# A nanobody against a Pseudomonas phage tail protein

Our target is a phage tail protein from Pseudomonas, possibly just one domain of it: MANQARGQRDYLLSVAAIRIAPLQDAADLDEATTAEVALLKKWKQYRVAVNRVPDQPDYPLSITWPVEPS

Our starting nanobody, numbered sequentially along the chain, is: QVQLQESGGGLVQAGGSLRLSCAASGQISSIASVGWFRQAPGKEREFVALITRSGGYRYYADSVQGRFTISRDNAETTVYLQMNSLKPEDTAVYYCAAFVATDSSRGDMKVYWGQGTQVTVSS

Structure prediction before any mutation:
């Protein structure tokens, strides 16, 4: 259960990295649209929540996985 | 630094099979996961499959589930994508990506990309 949870967390962090990189580039170049800035914030909040999954009270027996931004 | 080299792409008839390889070199012990992505002309790059270093857990896009299998060799230097029951819509440049944790307290990952290998599925 703990090994599966660590694998799932690494997978979700990998997904977040893919989604954040181009949005962060656009923001760094001062080229991000308002929508892209908002989406970047949502993905960063998601990444923080995924990274903190091991801090949940009943981890790893009961896990609430953050929902991907839409 | 991590370097990735894809190989195994080519032209194949619909219903056929191909096996892609992604050879990693450099600081490979730092890799947390390796994934395959693909990009068809005029489309965004999309997730295909990923395998975690810890536990070897495997993840697939819905569009390839049951047809593609990701695996790795015992030395963990090469990751494979076995592609069966290929369809014309699988035509794309396939890229491998290695994810390296850069600050585990923050969940940050750096992504290293290969140069890509072309897969063309004819009807």
């Amino acid at each position: 259960m703990a090994n599966q949870a660590r694998g799932q967390r690494d997978y979700l962090l990998s997904v977040a990295a893919i989604r954040i990189a181009p949005l962060q580039d656009a923001a760094d170049l001062d080229e991000a649209t308002t929508a892209e800035v908002a989406l970047l914030k949502k993905w960063k909040q998601y990444r923080v929540a995924v990274n903190r999954v091991p801090d949940q009270p009943d981890y790893p027996l009961s896990i609430t996985w953050p929902v991907e931004p839409s | 630094q991590v370097q990735l080299q894809e190989s195994g792409g080519g032209l194949v008839q619909a219903g056929g099979s191909l096996r892609l390889s992604c050879a990693a070199s450099g600081q490979i012990s730092s890799i947390a996961s390796v994934g395959w992505f693909r990009q068809a002309p005029g489309k965004e790059r999309e997730f295909v499959a990923l395998i975690t270093r810890s536990g070897g857990y495997r993840y697939y896009a819905d569009s390839v589930q049951g047809r593609f299998t990701i695996s790795r060799d015992n030395a963990e230097t090469t990751v494979y994508l076995q592609m069966n029951s290929l369809k014309p819509e699988d035509t794309a440049v396939y890229y491998c990506a290695a994810f390296v944790a850069t600050d585990s307290s923050r969940g940050d990952m750096k992504v290293y990309w290969g140069q890509g290998t072309q897969v063309t599925v004819s009807s």

Every structure and every change in binding here is predicted, and none is measured.

## CDR2 and CDR3

We begin with Tyr59Phe in the binder's CDR2, which appears inconsequential for predicted binding. The tyrosine hydrogen-bonds to the target's Gln8 and to the backbone of Gly7 and Gln8. Phenylalanine gives up those bonds but rests against Gly7, Gln8 and Tyr11, suggesting that the ring matters more than its hydroxyl. We keep tyrosine.

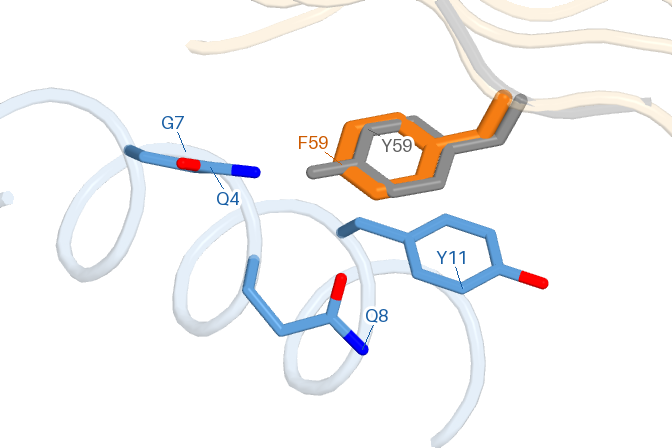
Tyr59Phe, with the old side chain in gray, the new one in orange, and the target's Gln4, Gly7, Gln8 and Tyr11 in blue. Only one of the repeated predictions is pictured each time, with dashes for its possible hydrogen bonds; the discussion ignores those that don't recur across predictions.

With Met109Val in CDR3, predicted binding is weaker than for the running best. Methionine reaches the target's Leu13, while the shorter valine meets Ala17 instead, apparently a poor trade in this setting. The starting design stays.

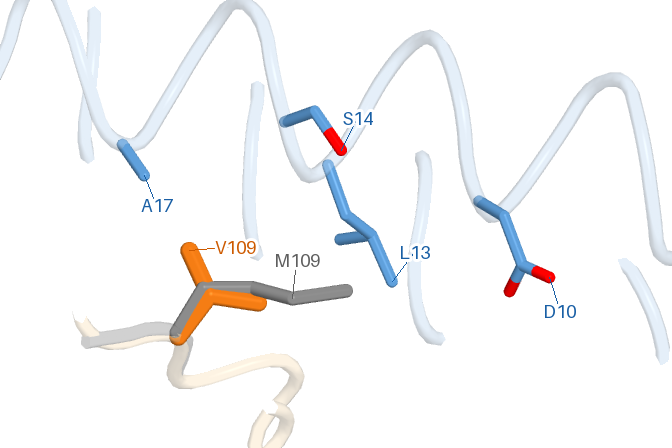
Met109Val beside the target's Leu13 and Ala17.

After Ser104Asn, also in CDR3, modelled binding moves neither up nor down. Both residues hydrogen-bond to the target's Asn51 through their backbone, so the side chain probably matters little. Serine remains.

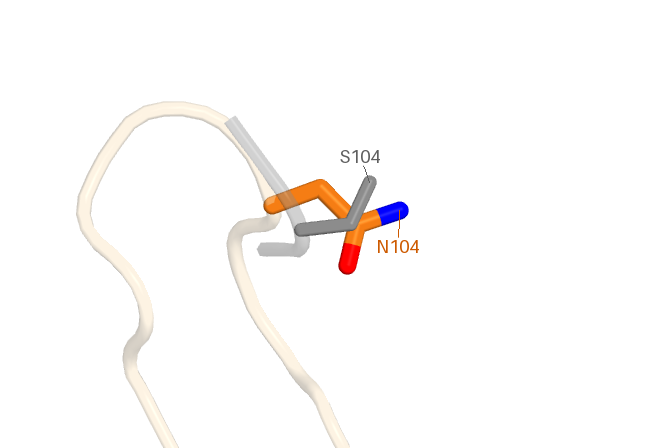
Ser104Asn, with no target residue near enough to be drawn.

Two residues along, Arg106Thr appears beneficial to predicted binding. Arginine only grazes the target's Arg47 and Asn51, and threonine likewise brushes these and Val48. However, the binder's Asp108 now packs against Arg47, its salt-bridge partner. Removing a positive charge near that arginine may help. This variant becomes the running best.

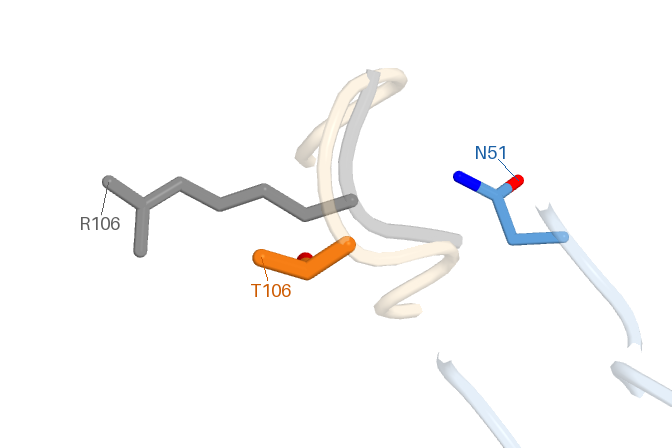
Arg106Thr near the target's Asn51.

## Around the target's Asp10

With Ala32Ile in CDR1, computed binding is stronger than for the running best. Alanine scarcely reaches the target's Asp10, whereas isoleucine packs against it, plausibly filling space at the edge of the interface. We carry Ile32 forward.

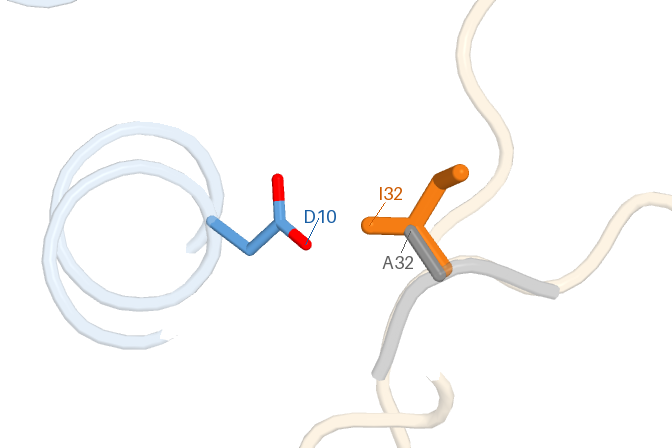
Ala32Ile next to the target's Asp10.

The model leaves binding essentially level after Ser54Asn in CDR2. Either small polar residue only skims the target's Asp10. The binder's Tyr59 loses its bond to the target's Gly7 backbone, at no evident cost. We keep serine.

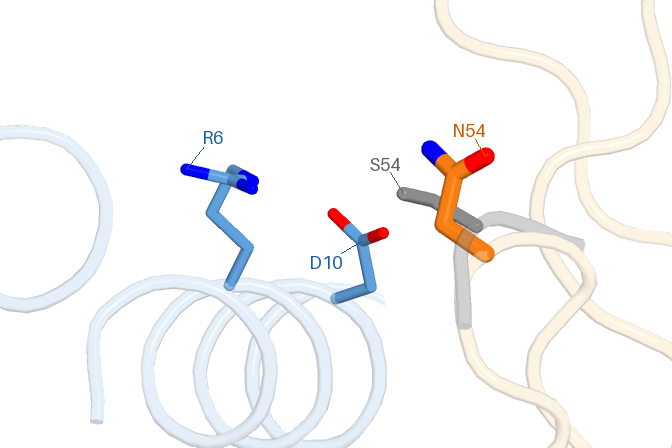
Ser54Asn with the target's Arg6 and Asp10.

## Along the target's helices

Gly107Leu in CDR3 appears severely detrimental to predicted binding. Glycine makes only glancing contacts, while leucine lies against the target's Arg47, Val48 and Asn51 and forms a backbone hydrogen bond to Arg47. But the binder's Ser104 and Ser105 both lose their backbone bonds to Asn51, and Asp108 no longer packs against Arg47. The loop may need glycine's small size or flexibility to sit properly, and glycine stays.

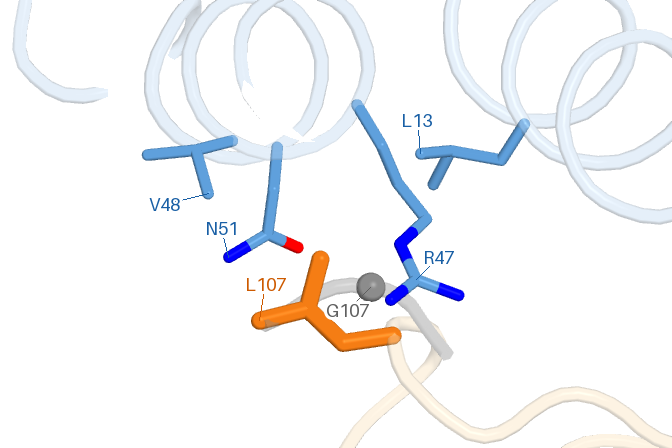
Gly107Leu among the target's Leu13, Arg47, Val48 and Asn51.

With Ser33Ala in CDR1, predicted binding is far weaker than for the running best. Serine hydrogen-bonds to the target's Ser14, and alanine lacks the hydroxyl to do so. The variant has no reliable pose to inspect, but we can infer that this bond is an anchor. We retain serine.

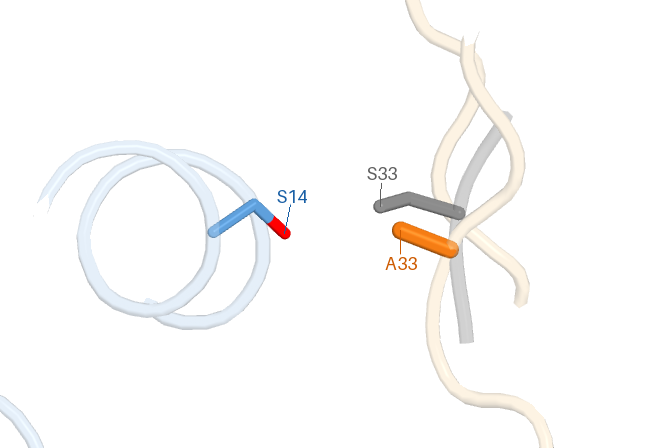
Ser33Ala opposite the target's Ser14.

Modelled binding moves sharply downward after Phe99Tyr in CDR3. Phenylalanine covers the target's Ser14, Ala17 and Ile18, while tyrosine keeps only Ala17. Farther off, the binder's Phe47 leaves the target's Tyr11, and Tyr59 loses its bonds to the target's backbone. The added hydroxyl may not fit this largely nonpolar patch, shifting the whole binder.

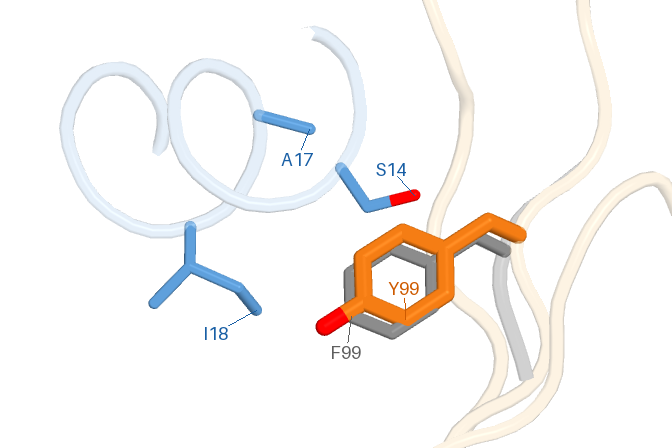
Phe99Tyr with the target's Ser14, Ala17 and Ile18.

At the same position, Phe99Leu appears very detrimental to computed binding. Leucine still touches the target's Ser14 and Ile18 but misses Ala17. Together, these variants suggest that the patch needs phenylalanine's shape as well as its hydrophobicity, so Phe99 stays.

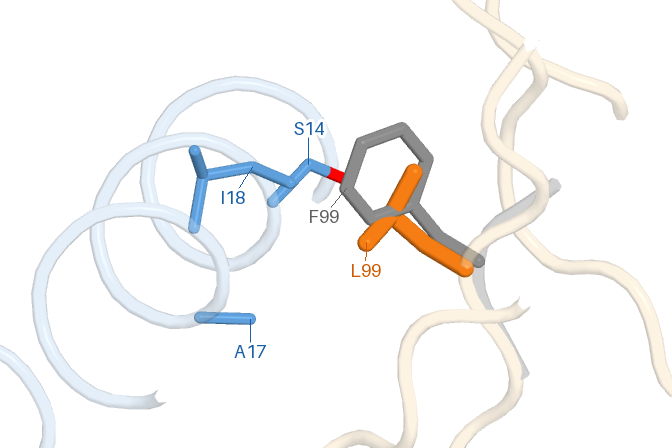
Phe99Leu with the target's Ser14, Ala17 and Ile18.

## CDR2 and the flanking loops

With Leu50Asp in CDR2, predicted binding is much weaker than for the running best. Leucine lies against the target's Tyr11, and the aspartate variant yields no trustworthy pose. Burying a negative charge beside that ring is probably costly. We keep leucine.

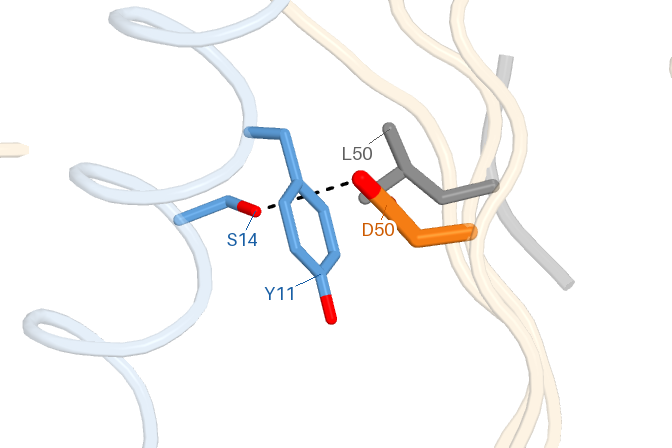
Leu50Asp near the target's Tyr11 and Ser14.

Next we pair Tyr57Leu in CDR2 with Met109Val in CDR3, and modelled binding moves upward. Tyr57 contacts the target's Asn3, Gln4 and Gly7 and hydrogen-bonds to the Gln4 backbone. Leucine drops that bond and settles against Gln4, Gly7 and Gln8. Val109 now touches both Leu13 and Ala17 on the target, where methionine meets only Leu13.

The binder's Thr52 and Ser54 also gain contact with the target's Tyr11 and Arg6, respectively, while Phe47 leaves Tyr11 and Tyr59 loses its bonds to the target's backbone. The binder seems to reseat slightly. Met109Val alone fares worse in the starting design and Tyr57Leu is never tried alone, so we cannot credit either one. Both enter the running best.

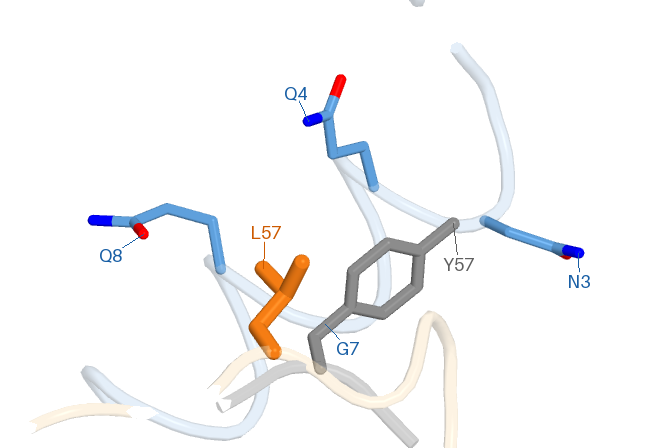
Tyr57Leu beside the target's Asn3, Gln4, Gly7 and Gln8.

Gly107Arg with Asp108Phe, both in CDR3, appears detrimental to predicted binding. Arginine, like glycine, hardly touches the target, and phenylalanine replaces the salt bridge to the target's Arg47 with simple packing. The binder's Ser104 and Ser105 lose their bonds to the target's Asn51, as with Gly107Leu. Either substitution could be responsible, and we take neither.

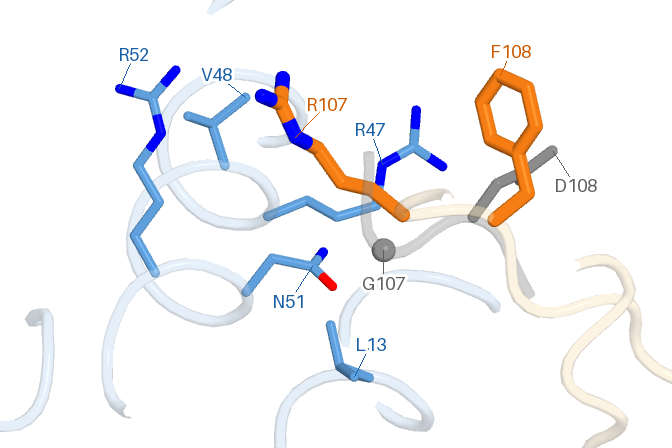
Gly107Arg and Asp108Phe near the target's Arg47, Val48 and Asn51.

With Leu50Ser in CDR2, computed binding is about the same as for the running best. Serine barely reaches the target's Tyr11, so leucine's packing seems dispensable, at least now that the binder's Thr52 also touches that ring. Aspartate's trouble is therefore more likely its charge than the lost contact. Leucine stays.

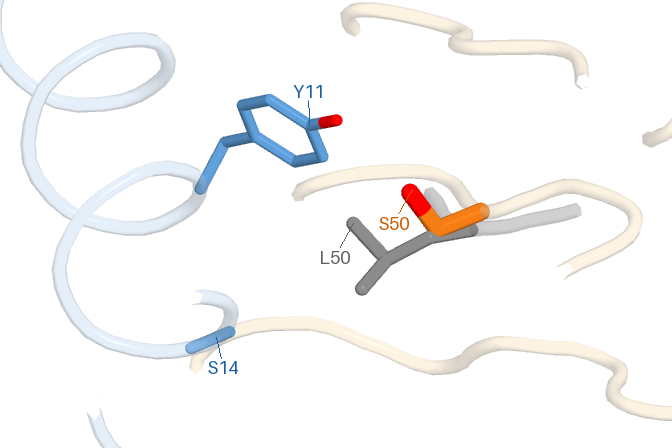
Leu50Ser near the target's Tyr11 and Ser14.

Predicted binding falls steeply after Thr52Phe in CDR2. Threonine sits against the target's Gly7 and Tyr11, and the model cannot place the variant with confidence. A glycine lets a binder come very close to a helix, probably too close here for a phenyl ring.

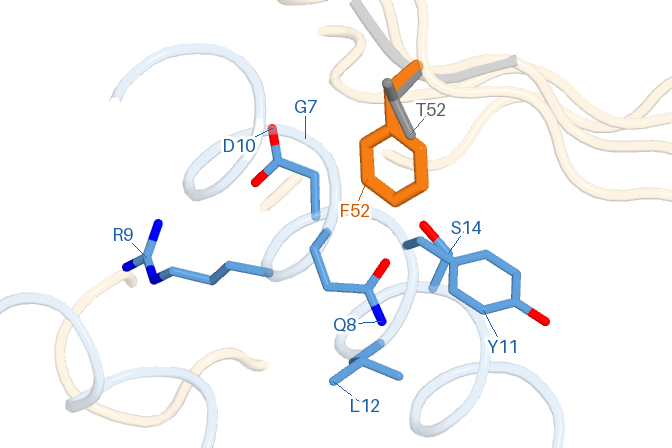
Thr52Phe laid onto the earlier design's pose, with the target's Gly7, Asp10 and Tyr11 among the residues drawn.

Thr52Ile appears strongly detrimental to modelled binding. Isoleucine keeps the target's Gly7 and Tyr11 and adds Asp10, but the binder's Ser54 and Leu57 lose contact with the target's Arg6 and Gln8, respectively. Even modest extra bulk may push CDR2 away, though the missing hydroxyl could also matter. We retain threonine.

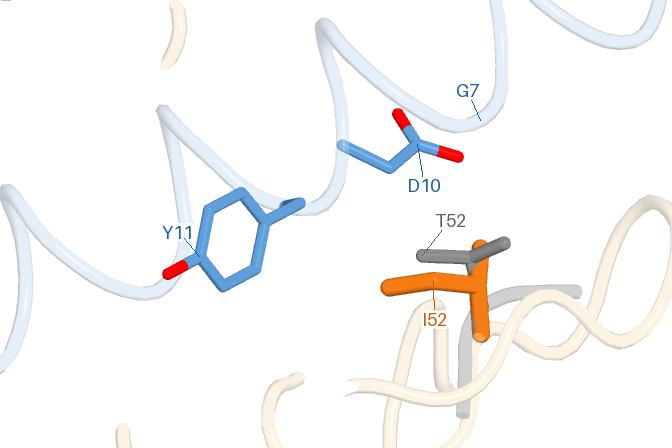
Thr52Ile against the target's Gly7, Asp10 and Tyr11.

With Ser33Asp in CDR1 and Ser54Arg in CDR2, predicted binding is weaker than for the running best. Aspartate preserves serine's hydrogen bond to the target's Ser14 but presses against the negative Asp10. Arginine keeps serine's contact with the target's Arg6 and gains a salt bridge to Asp10, yet brings its positive charge close to Arg6 and Arg9. The binder's Thr52 also leaves the target's Tyr11. Repulsion at either site may outweigh the new bridge, and both serines stay.

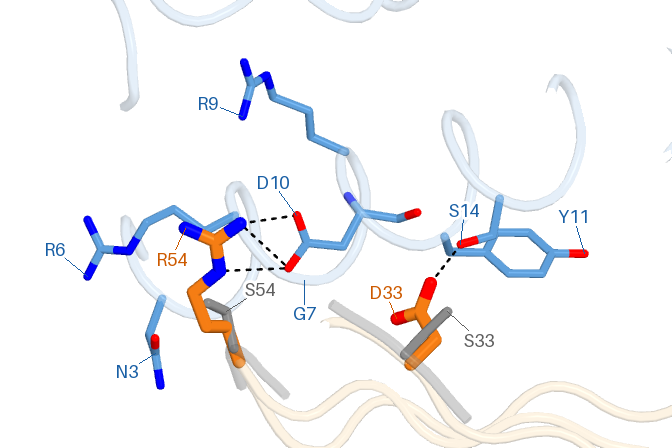
Ser33Asp and Ser54Arg with the target's Arg6, Arg9, Asp10 and Ser14.

## What this target wants

The best design carries Ala32Ile, Tyr57Leu, Arg106Thr and Met109Val. It has a confidently modelled interface and is predicted to bind far better than the start.

Its sequence is: QVQLQESGGGLVQAGGSLRLSCAASGQISSIISVGWFRQAPGKEREFVALITRSGGLRYYADSVQGRFTISRDNAETTVYLQMNSLKPEDTAVYYCAAFVATDSSTGDVKVYWGQGTQVTVSS

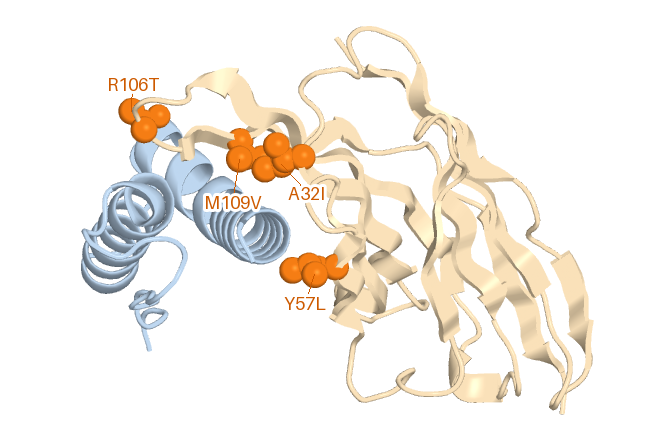
The whole final complex, with the target in pale blue, the binder in pale orange and the changed side chains as orange spheres.

At the core, the predictions favor three binder residues: Ser33 hydrogen-bonding to the target's Ser14, a compact Thr52 against Gly7 and Tyr11, and Phe99 over Ser14 and Ile18. The binder's Phe37, Val111 and Trp113 also surround the target's Ile18, though no variant tests them.

Around that core, they favor aliphatic side chains: Ile32 against the target's Asp10 and, as a pair, Leu57 by Gln4, Gly7 and Gln8 with Val109 on Leu13 and Ala17. In CDR3, they favor an uncharged threonine at 106 and glycine at 107, in a loop whose backbone bonds to the target's Asn51 and whose Asp108 pairs with Arg47. The binder's positions 50, 54, 59 and 104 each tolerate the neutral replacement tried.

The predictions argue against extra bulk at binder positions 52 and 107, tyrosine or leucine at 99, alanine at 33, aspartate at 50, and new charges placed near like charges on the target.